Sequence variants of a minibinder against an HTH hxlR-type domain-containing protein

The target is the HTH hxlR-type domain-containing protein from Comamonadaceae.

Target sequence: MSTKENAAVSQLLALLEARYALRVLWALRDGHAQTFRLLQDSVGSITPNTLNTRIKELREAGLVSHGGDGYSLTASGQDLLKRLSDLQAFAGKWQLGQVKKAAAPAPAAPSSSSPSAPSSSSSPGAPPSPPPAASSPSSPVPPLDTGN

Starting binder sequence: GSLSEDEAYDSFFDDDEDNYFEKSKKIVKAALKKAGLPVDEDNPKLTKPVTVTVTVDDGKYTYTVVADVYSAEDADGNGYDDDIDAFKVTRKPN

The two are predicted to dock like this:
């Protein structure tokens, strides 16, 4: 049983690790159906090809359904999001820790072109969503390579 | 009107019948042609968005789509594909 459960968890993680998969589910967390256009806007910065691919995968996994009012979470999708219900609180605490860590003095040296300007000014203009959610695959450069 | 256009947009992007990528490919080809670029399948070449108005027939509907076509990362981030930002979609039954 635990070996089969580990395989199931691994399969679920592979689904959720796909680019934007969690963001699509998160955008649907309120339980309201969203049309494709509204969902695309809710997720933000997702292309139609990528959104279409993620929706297809999430529907095949039984987490998202498509009805007359648009896309919504299935009962299984809602259960998954319920288990992630503390994500908002964790993200706030985590982001605060990242801001404090980034404000720590750089080692010595010339703070010339300090890497990624970790001063708090790089965060405050944006919503507190952490652009570096867990090591910033959202940074513009290598996320393409880490899609692996 | 607006509800009909929302339904057309959703129908165009819905892949229940596995048609989306075939429809989007026709729009991409029109943009490449408008930009004077090769329309083969090997390599997206757009360096900036190209706006097109295209009719697309998927067997059930004829769509009229106004879209920007642009080069974007593919779903897995492993490369680039041309993708679309359709800001007006209408349809009529065939």
């Amino acid at each position: 049983m635990s070996t089969k459960e580990n395989a199931a968890v691994s399969q679920l993680l592979a689904l959720l690790e796909a680019r934007y998969a969690l963001r699509v589910l998160w955008a649907l967390r309120d339980g309201h159906a969203q049309t494709f256009r509204l969902l695309q806007d809710s997720v933000g910065s997702i292309t139609p090809n990528t959104l279409n691919t993620r929706i297809k995968e999430l529907r095949e996994a039984g987490l998202v359904s498509h009805g007359g009012d648009g896309y919504s979470l299935t009962a299984s999708g809602q259960d998954l999001l319920k288990r992630l219900s503390d994500l908002q609180a964790f993200a706030g605490k985590w982001q605060l820790g990242q801001v404090k860590k980034a404000a720590a003095p750089a080692p010595a040296a010339p703070s010339s072109s300090s890497p990624s300007a970790p001063s708090s000014s790089s965060s405050p203009g944006a919503p507190p969503s952490p652009p570096p959610a867990a090591s910033s695959p959202s940074s513009p450069v290598p996320p393409l390579d880490t899609g692996n | 009107g607006s509800l009909s256009e929302d339904e057309a947009y959703d129908s165009f992007f819905d892949d229940d019948e596995d048609n989306y990528f075939e429809k989007s490919k026709k729009i991409v080809k029109a943009a490449l042609k408008k930009a004077g670029l090769p329309v083969d399948e090997d390599n997206p070449k757009l360096t900036k968005p190209v706006t097109v108005t295209v009719t697309v027939d998927d067997g059930k509907y004829t769509y009229t789509v106004v879209a920007d076509v642009y080069s974007a990362e593919d779903a897995d981030g492993n490369g680039y594909d041309d993708d679309i930002d359709a800001f007006k979609v209408t349809r009529k039954p065939n």

All structures and binding outcomes described here are computational predictions, and none has been measured.

1. The first mutant, D16W, changes a binder loop aspartate that forms a salt bridge with target Arg59. Predicted binding is weaker than for the starting design, which remains the baseline. The mutant cannot be placed reliably on the target, so its contacts are unknown. A bulky, neutral indole cannot pair with arginine as a carboxylate does, which probably accounts for the loss.

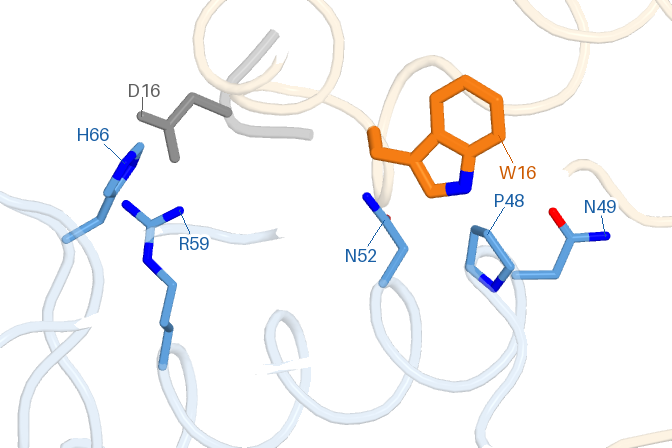
D16W overlaid on the baseline pose, with the old side chain in gray, the new one in orange and target residues, including Arg59 and His66, in blue. Here and below, any dashes link polar atoms that lie close in one sampled model; the text goes by what most predictions agree on, which may be fewer bonds.

2. D10N alters Asp10 in the binder's first helix, which only grazes target Thr35 and Phe36. Predicted affinity increases, and D10N is carried forward in the baseline. Asn10 packs against target Thr35 and hydrogen bonds to the backbone of Phe36 and Arg37. The amide probably suits this stretch of backbone because it can donate hydrogen bonds as well as accept them, and costs less to desolvate than a carboxylate.

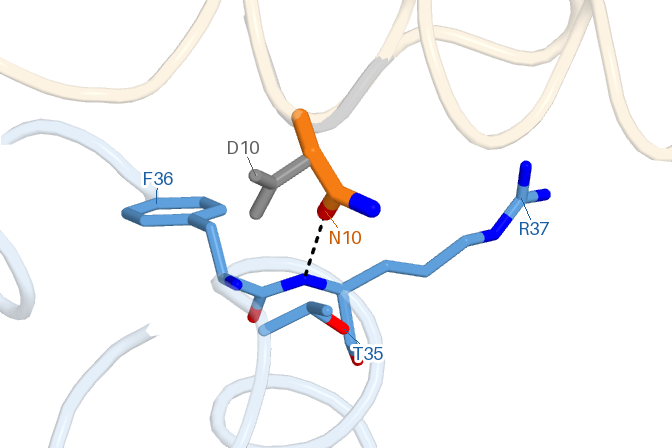
D10N beside target Thr35, Phe36 and Arg37.

3. V66D puts a charge on the binder's second strand, where Val66 has no persistent contact with the target. Computed binding is essentially unchanged, and the baseline keeps valine. Asp66 does not engage the target either, which suggests that added negative charge brings little without a partner.

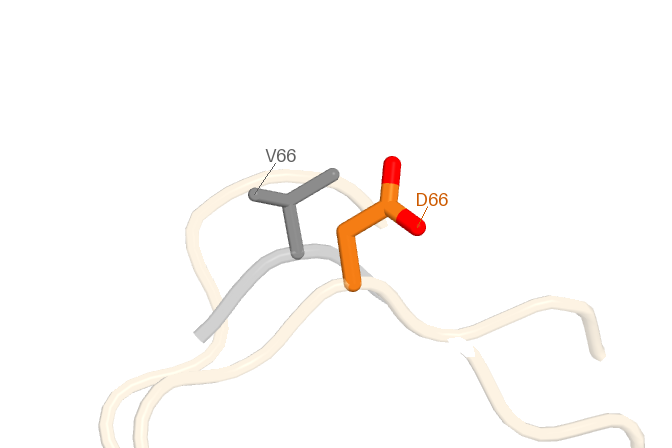
V66D, with no target residue near enough to be shown.

4. D83L replaces an aspartate on the binder's third strand that lies against target Thr47 and Asn49, hydrogen bonding to Thr47 and to the Asn49 backbone. Predicted binding is much weaker, and Asp83 is retained. No dependable model of the complex emerges. Leucine has a similar branched shape, but its side chain forms no hydrogen bonds and probably leaves these polar target groups unsatisfied.

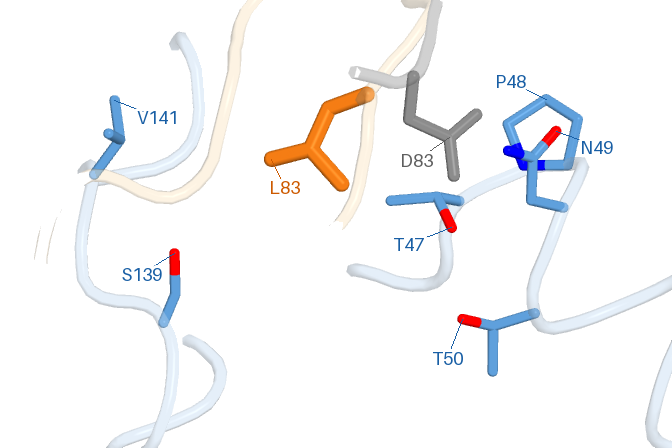
D83L overlaid on the baseline pose, near target Thr47, Pro48, Asn49 and Thr50.

5. Y20F removes the hydroxyl from Tyr20 in the binder's second helix, a residue that rests on target Pro48, Asn49 and Asn52 and hydrogen bonds to Asn49. Computed binding goes down sharply, so the baseline stands. Phe20 keeps the packing but lacks the hydrogen bond, and the binder shifts. Binder Glu17 gains contact with target Lys56, while binder Phe13 loses its backbone hydrogen bond to target Asn52, and binder Asp14 and Asp16 lose interactions with target His66. A polar group at position 20 may help set how the whole binder sits.

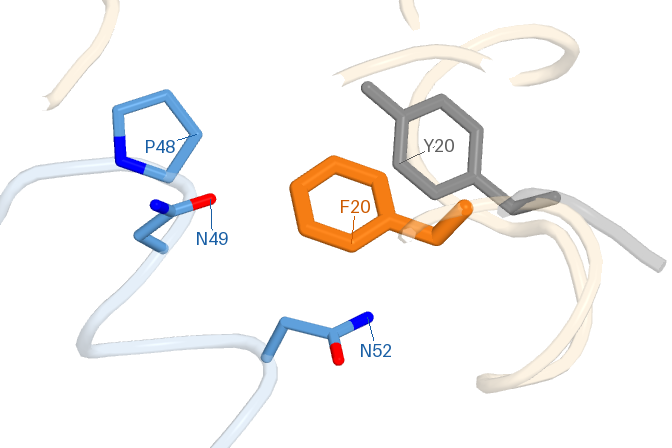
Y20F with target Pro48, Asn49 and Asn52.

6. D85P introduces proline into the binder's third strand, at an aspartate with no lasting target contact. Predicted affinity decreases greatly, and the mutation is dropped. The mutant has no well-defined position on the target, and no lost direct contact explains the result. Removing a negative charge may matter against this arginine-rich site, and proline may also distort the strand.

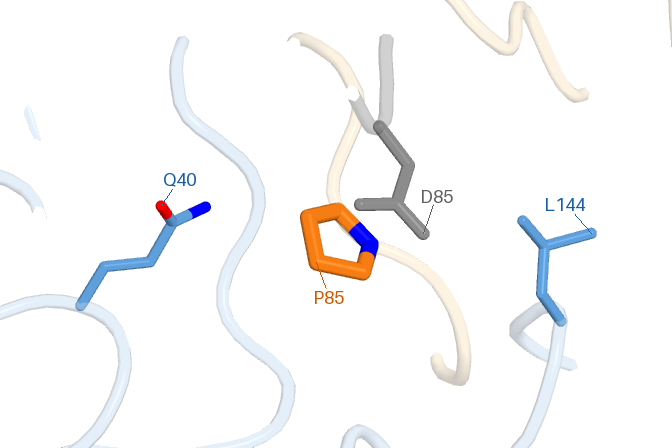
D85P overlaid on the baseline pose, with target Gln40 and Leu144.

7. D83E lengthens binder Asp83, the hydrogen-bond partner of target Thr47 and Asn49, by one methylene group. Predicted binding is far weaker, and the baseline keeps aspartate. The modelled complex is too uncertain to assign contacts. Since glutamate preserves the charge and leucine roughly preserves the shape, the site appears to need both a polar group and the short reach of aspartate.

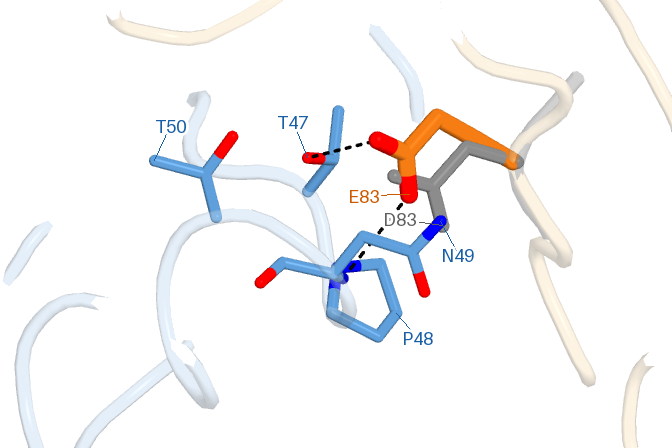
D83E near target Thr47, Pro48, Asn49 and Thr50.

8. E73D shortens Glu73 on the binder's second strand, which lies against target Arg19 and forms a salt bridge with it. Computed binding goes down steeply, and Glu73 stays. Asp73 holds no stable target contact, and the binder moves. Although binder Glu17 now meets target Lys56, binder Asn10, Asp16 and Asp18 lose interactions with target Thr35, His66 and Lys56, respectively. The penalty may come from this wider rearrangement more than from the missing Arg19 salt bridge itself.

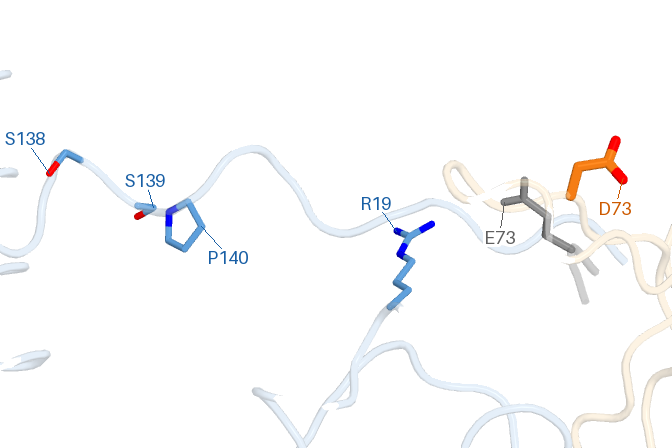
E73D with target Arg19, Ser138, Ser139 and Pro140.

9. Y20S places a small polar residue at binder Tyr20, which covers target Pro48, Asn49 and Asn52 and hydrogen bonds to Asn49. Predicted affinity decreases, leaving the baseline as it is. Ser20 hydrogen bonds to target Asn52 but supplies none of the ring's packing. Binder Asp14 and Asp16 lose interactions with target His66, and binder Ala75 comes away from target Thr53. Serine costs less than phenylalanine, which suggests that a hydroxyl matters more here than a ring alone.

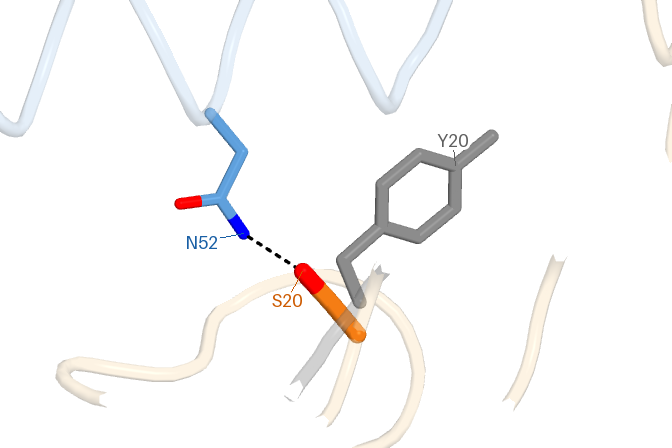
Y20S beside target Asn52.

10. F13W enlarges Phe13 in the binder's first helix, which packs against target Phe36 and Pro48 and makes a backbone hydrogen bond to Asn52. Predicted binding is weaker, and the mutant is set aside. Trp13 keeps the same partners, but the binder repositions. Binder Asn10 loses its contact with target Thr35 and its hydrogen bond to Phe36, and binder Tyr20 leaves target Pro48. The indole probably fits this hydrophobic patch only by displacing its neighbours.

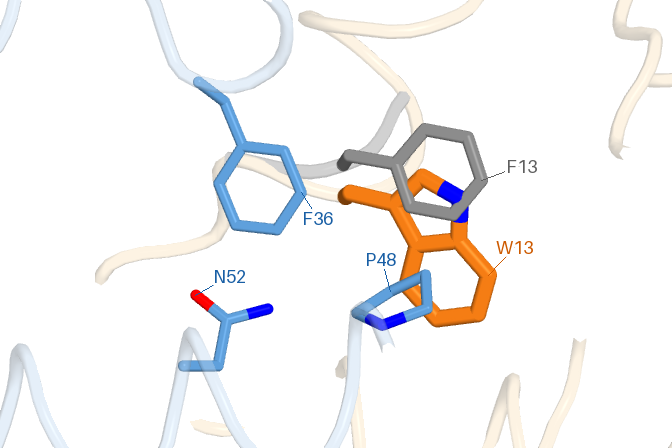
F13W with target Phe36, Pro48 and Asn52.

11. D74Q neutralizes a binder loop residue that makes a backbone hydrogen bond to target Arg19. Computed binding goes down, and Asp74 is retained. Gln74 has no consistent target contact, and in the altered pose binder Asn10, Tyr20 and Phe21 lose their packing against target Thr35, Pro48 and Asn49, respectively. Because the original bond involves backbone, the aspartate side chain may act indirectly, through loop shape or charge.

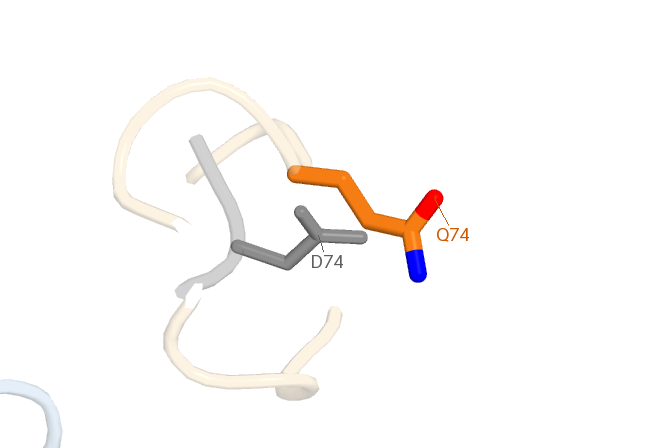
D74Q, with no target residue within drawing range.

12. D85L substitutes a hydrophobic side chain for binder Asp85, which has no regular partner on the target. A large decrease in predicted affinity follows, and the baseline is unchanged. No trustworthy bound arrangement is obtained. Leucine is generally well tolerated in strands, so the loss of aspartate explains this result and that of D85P more simply than backbone distortion does.

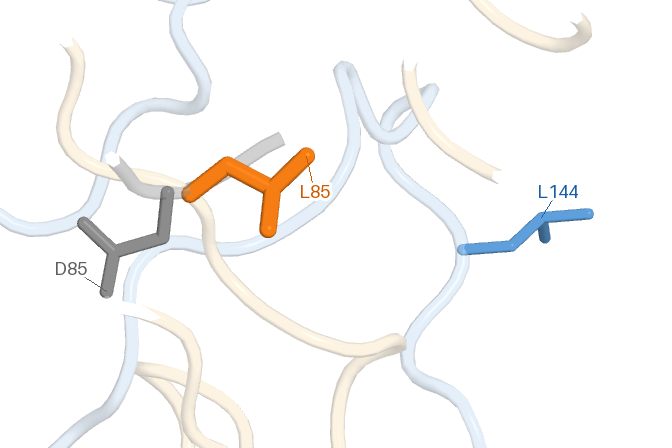
D85L near target Leu144.

13. D85Y puts an aromatic ring with a hydroxyl at the same non-contacting binder aspartate. Predicted binding is much weaker, and Asp85 stays. Tyr85 only brushes target Gln40, and the binder shifts so that its Glu17 meets target Lys56. Binder Asn10 and Phe13 lose hydrogen bonds to target Phe36 and Asn52, respectively, and binder Asp14 no longer packs against target His66. All three replacements remove the carboxylate, which points to an electrostatic or structural role that the contacts do not reveal.

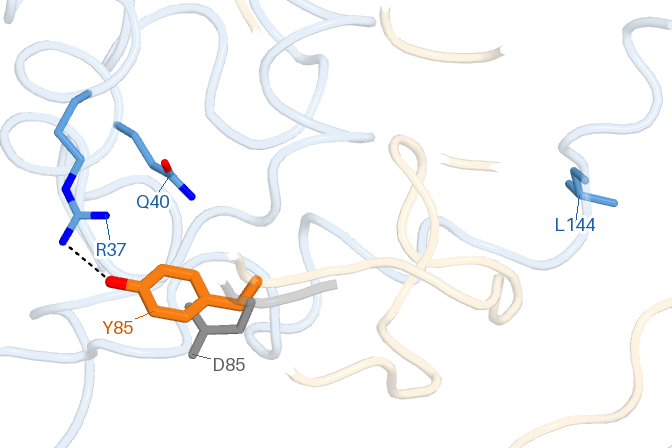
D85Y with target Arg37, Gln40 and Leu144.

14. F13Y adds a hydroxyl to binder Phe13, the ring that sits on target Phe36 and Pro48. Computed binding goes up markedly, and the baseline becomes D10N+F13Y. Tyr13 retains that packing and the backbone hydrogen bond to target Asn52. Binder Asp83 gains contact with target Pro48, while binder Tyr20 loses its packing against target Pro48 and Asn49 and its hydrogen bond to Asn49. The new hydroxyl has no identified partner, so the contacts do not readily explain the gain. Tyrosine may offer a more polar edge without the width of tryptophan.

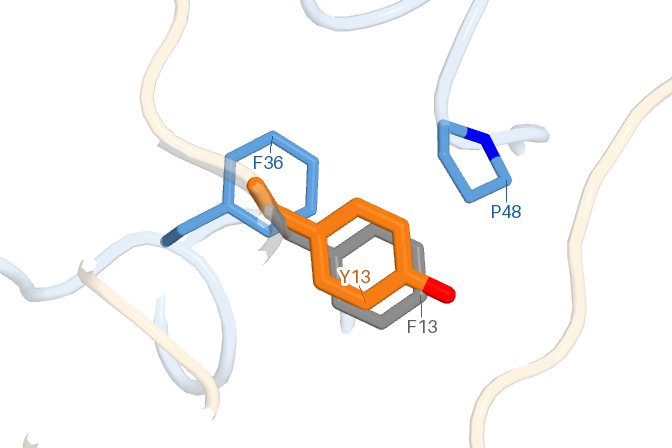
F13Y beside target Phe36 and Pro48.

15. Y20F is now made in the D10N+F13Y baseline, where binder Tyr20 has only marginal contact with target Pro48, Asn49 and Asn52. Predicted affinity decreases sharply, and tyrosine is kept. Phe20 packs against target Asn49, but the pose changes. Binder Phe21 comes off target Asn49 and Asn52, and binder Asp14 loses its packing against target Tyr71. The hydroxyl thus seems to matter even without a hydrogen bond to target Asn49, perhaps by influencing how the second helix sits.

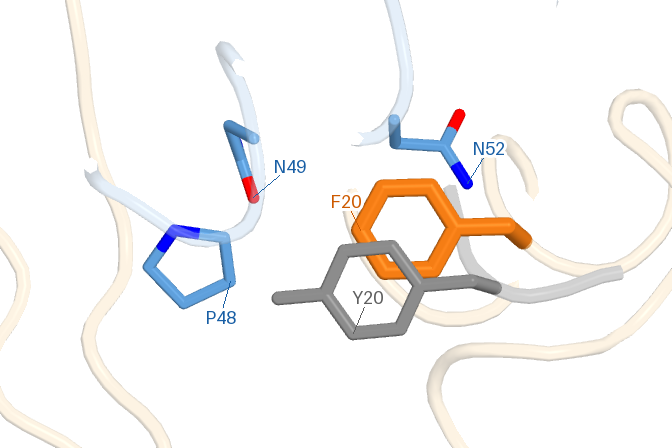
Y20F in the D10N+F13Y binder, with target Pro48, Asn49 and Asn52.

16. D15N removes the charge from a binder loop aspartate that touches target Asn52 and forms a salt bridge with Lys56. Predicted binding is about the same, and the mutation is not adopted. Asn15 still touches target Asn52, but the salt bridge is gone, as is the contact between binder Phe21 and target Asn49. Binder Asp18 also pairs with target Lys56, which may make the charge at position 15 dispensable.

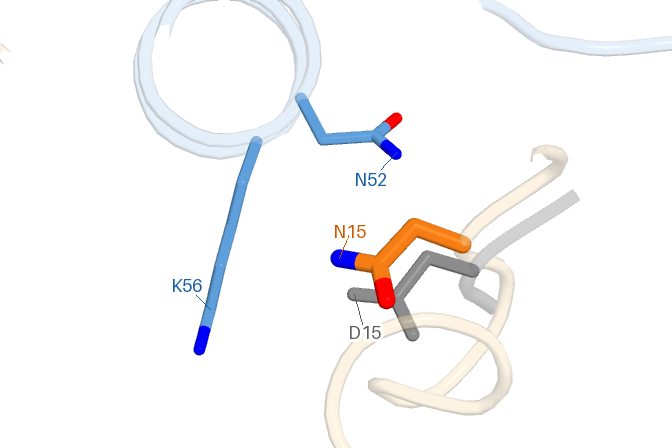
D15N with target Asn52 and Lys56.

17. E73P exchanges binder Glu73, the salt-bridge partner of target Arg19, for proline. Computed binding holds roughly level, and the baseline keeps glutamate. The binder shifts, and Pro73 makes only glancing contact with target Arg19 and Thr50. The salt bridge therefore appears not to be essential. The contacts leave open why proline is tolerated when aspartate is not, though local backbone preferences may contribute.

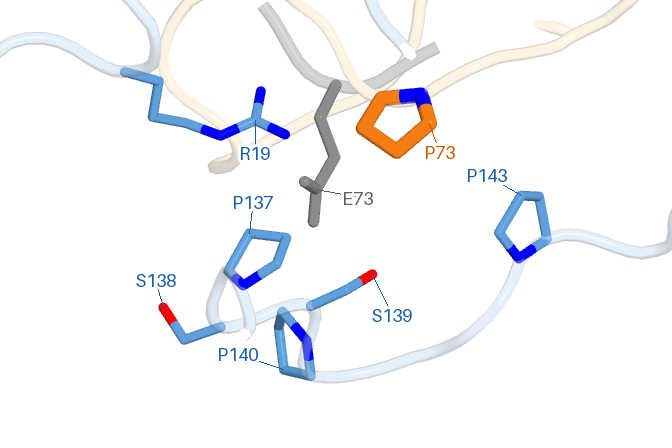
E73P with target Arg19, Pro137, Ser138, Ser139, Pro140 and Pro143.

18. Y9D puts a carboxylate in place of Tyr9, which lies against target Arg37 from the binder's first helix. Predicted binding is far weaker, and Tyr9 is retained. The mutant's placement on the target is unresolved. Although aspartate complements the arginine's charge, it is probably too small to replace the broad surface that an aromatic ring offers to that side chain.

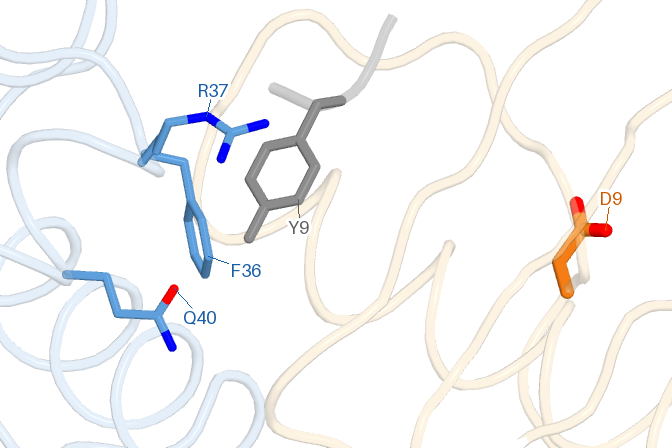
Y9D overlaid on the baseline pose, near target Phe36, Arg37 and Gln40.

The best design in the series is D10N+F13Y, with much stronger predicted binding than the starting design and a confidently modelled interface.

Final binder sequence: GSLSEDEAYNSFYDDDEDNYFEKSKKIVKAALKKAGLPVDEDNPKLTKPVTVTVTVDDGKYTYTVVADVYSAEDADGNGYDDDIDAFKVTRKPN

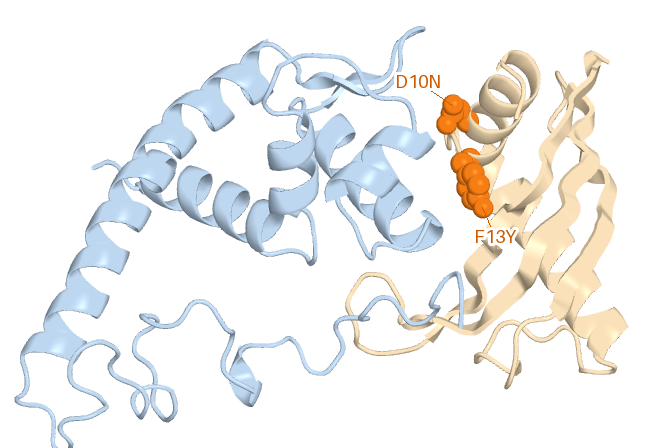
The final complex, with the target in pale blue, the binder in pale orange and the side chains changed by D10N+F13Y as orange spheres.

Against this target, the predictions favor a binder that combines aromatic packing with short polar and acidic side chains. In the binder's first helix, they favor tyrosine at position 9 against target Arg37, asparagine at 10 against the backbone of target Phe36 and Arg37, and tyrosine at 13 on target Phe36 and Pro48. On the third strand they favor aspartate at 83, hydrogen bonded to target Thr47 and Asn49.

Acidic loops complete the modelled interface, with aspartate preferred at binder positions 16 and 74, next to target Arg59 and Arg19. Binder Asp14 also engages target His66 and Tyr71, binder Asp18 and Asp76 pair with target Lys56 and Arg54, and binder Phe21, Ala75, Asp81 and Asp82 contact the target between Asn49 and Arg54, but these positions are untested. Binder Tyr20 and Asp85 are strongly favored despite having little or no direct contact in the final model, whereas the salt bridges from binder Asp15 and Glu73 can each be lost at little predicted cost, with asparagine and proline respectively.

The predictions disfavor aspartate at binder positions 9 and 73, tryptophan at 13 or 16, and glutamine at 74. They also weigh against removing either the hydroxyl or the ring of Tyr20, placing a longer or hydrophobic side chain at 83, and replacing Asp85 with proline, leucine or tyrosine.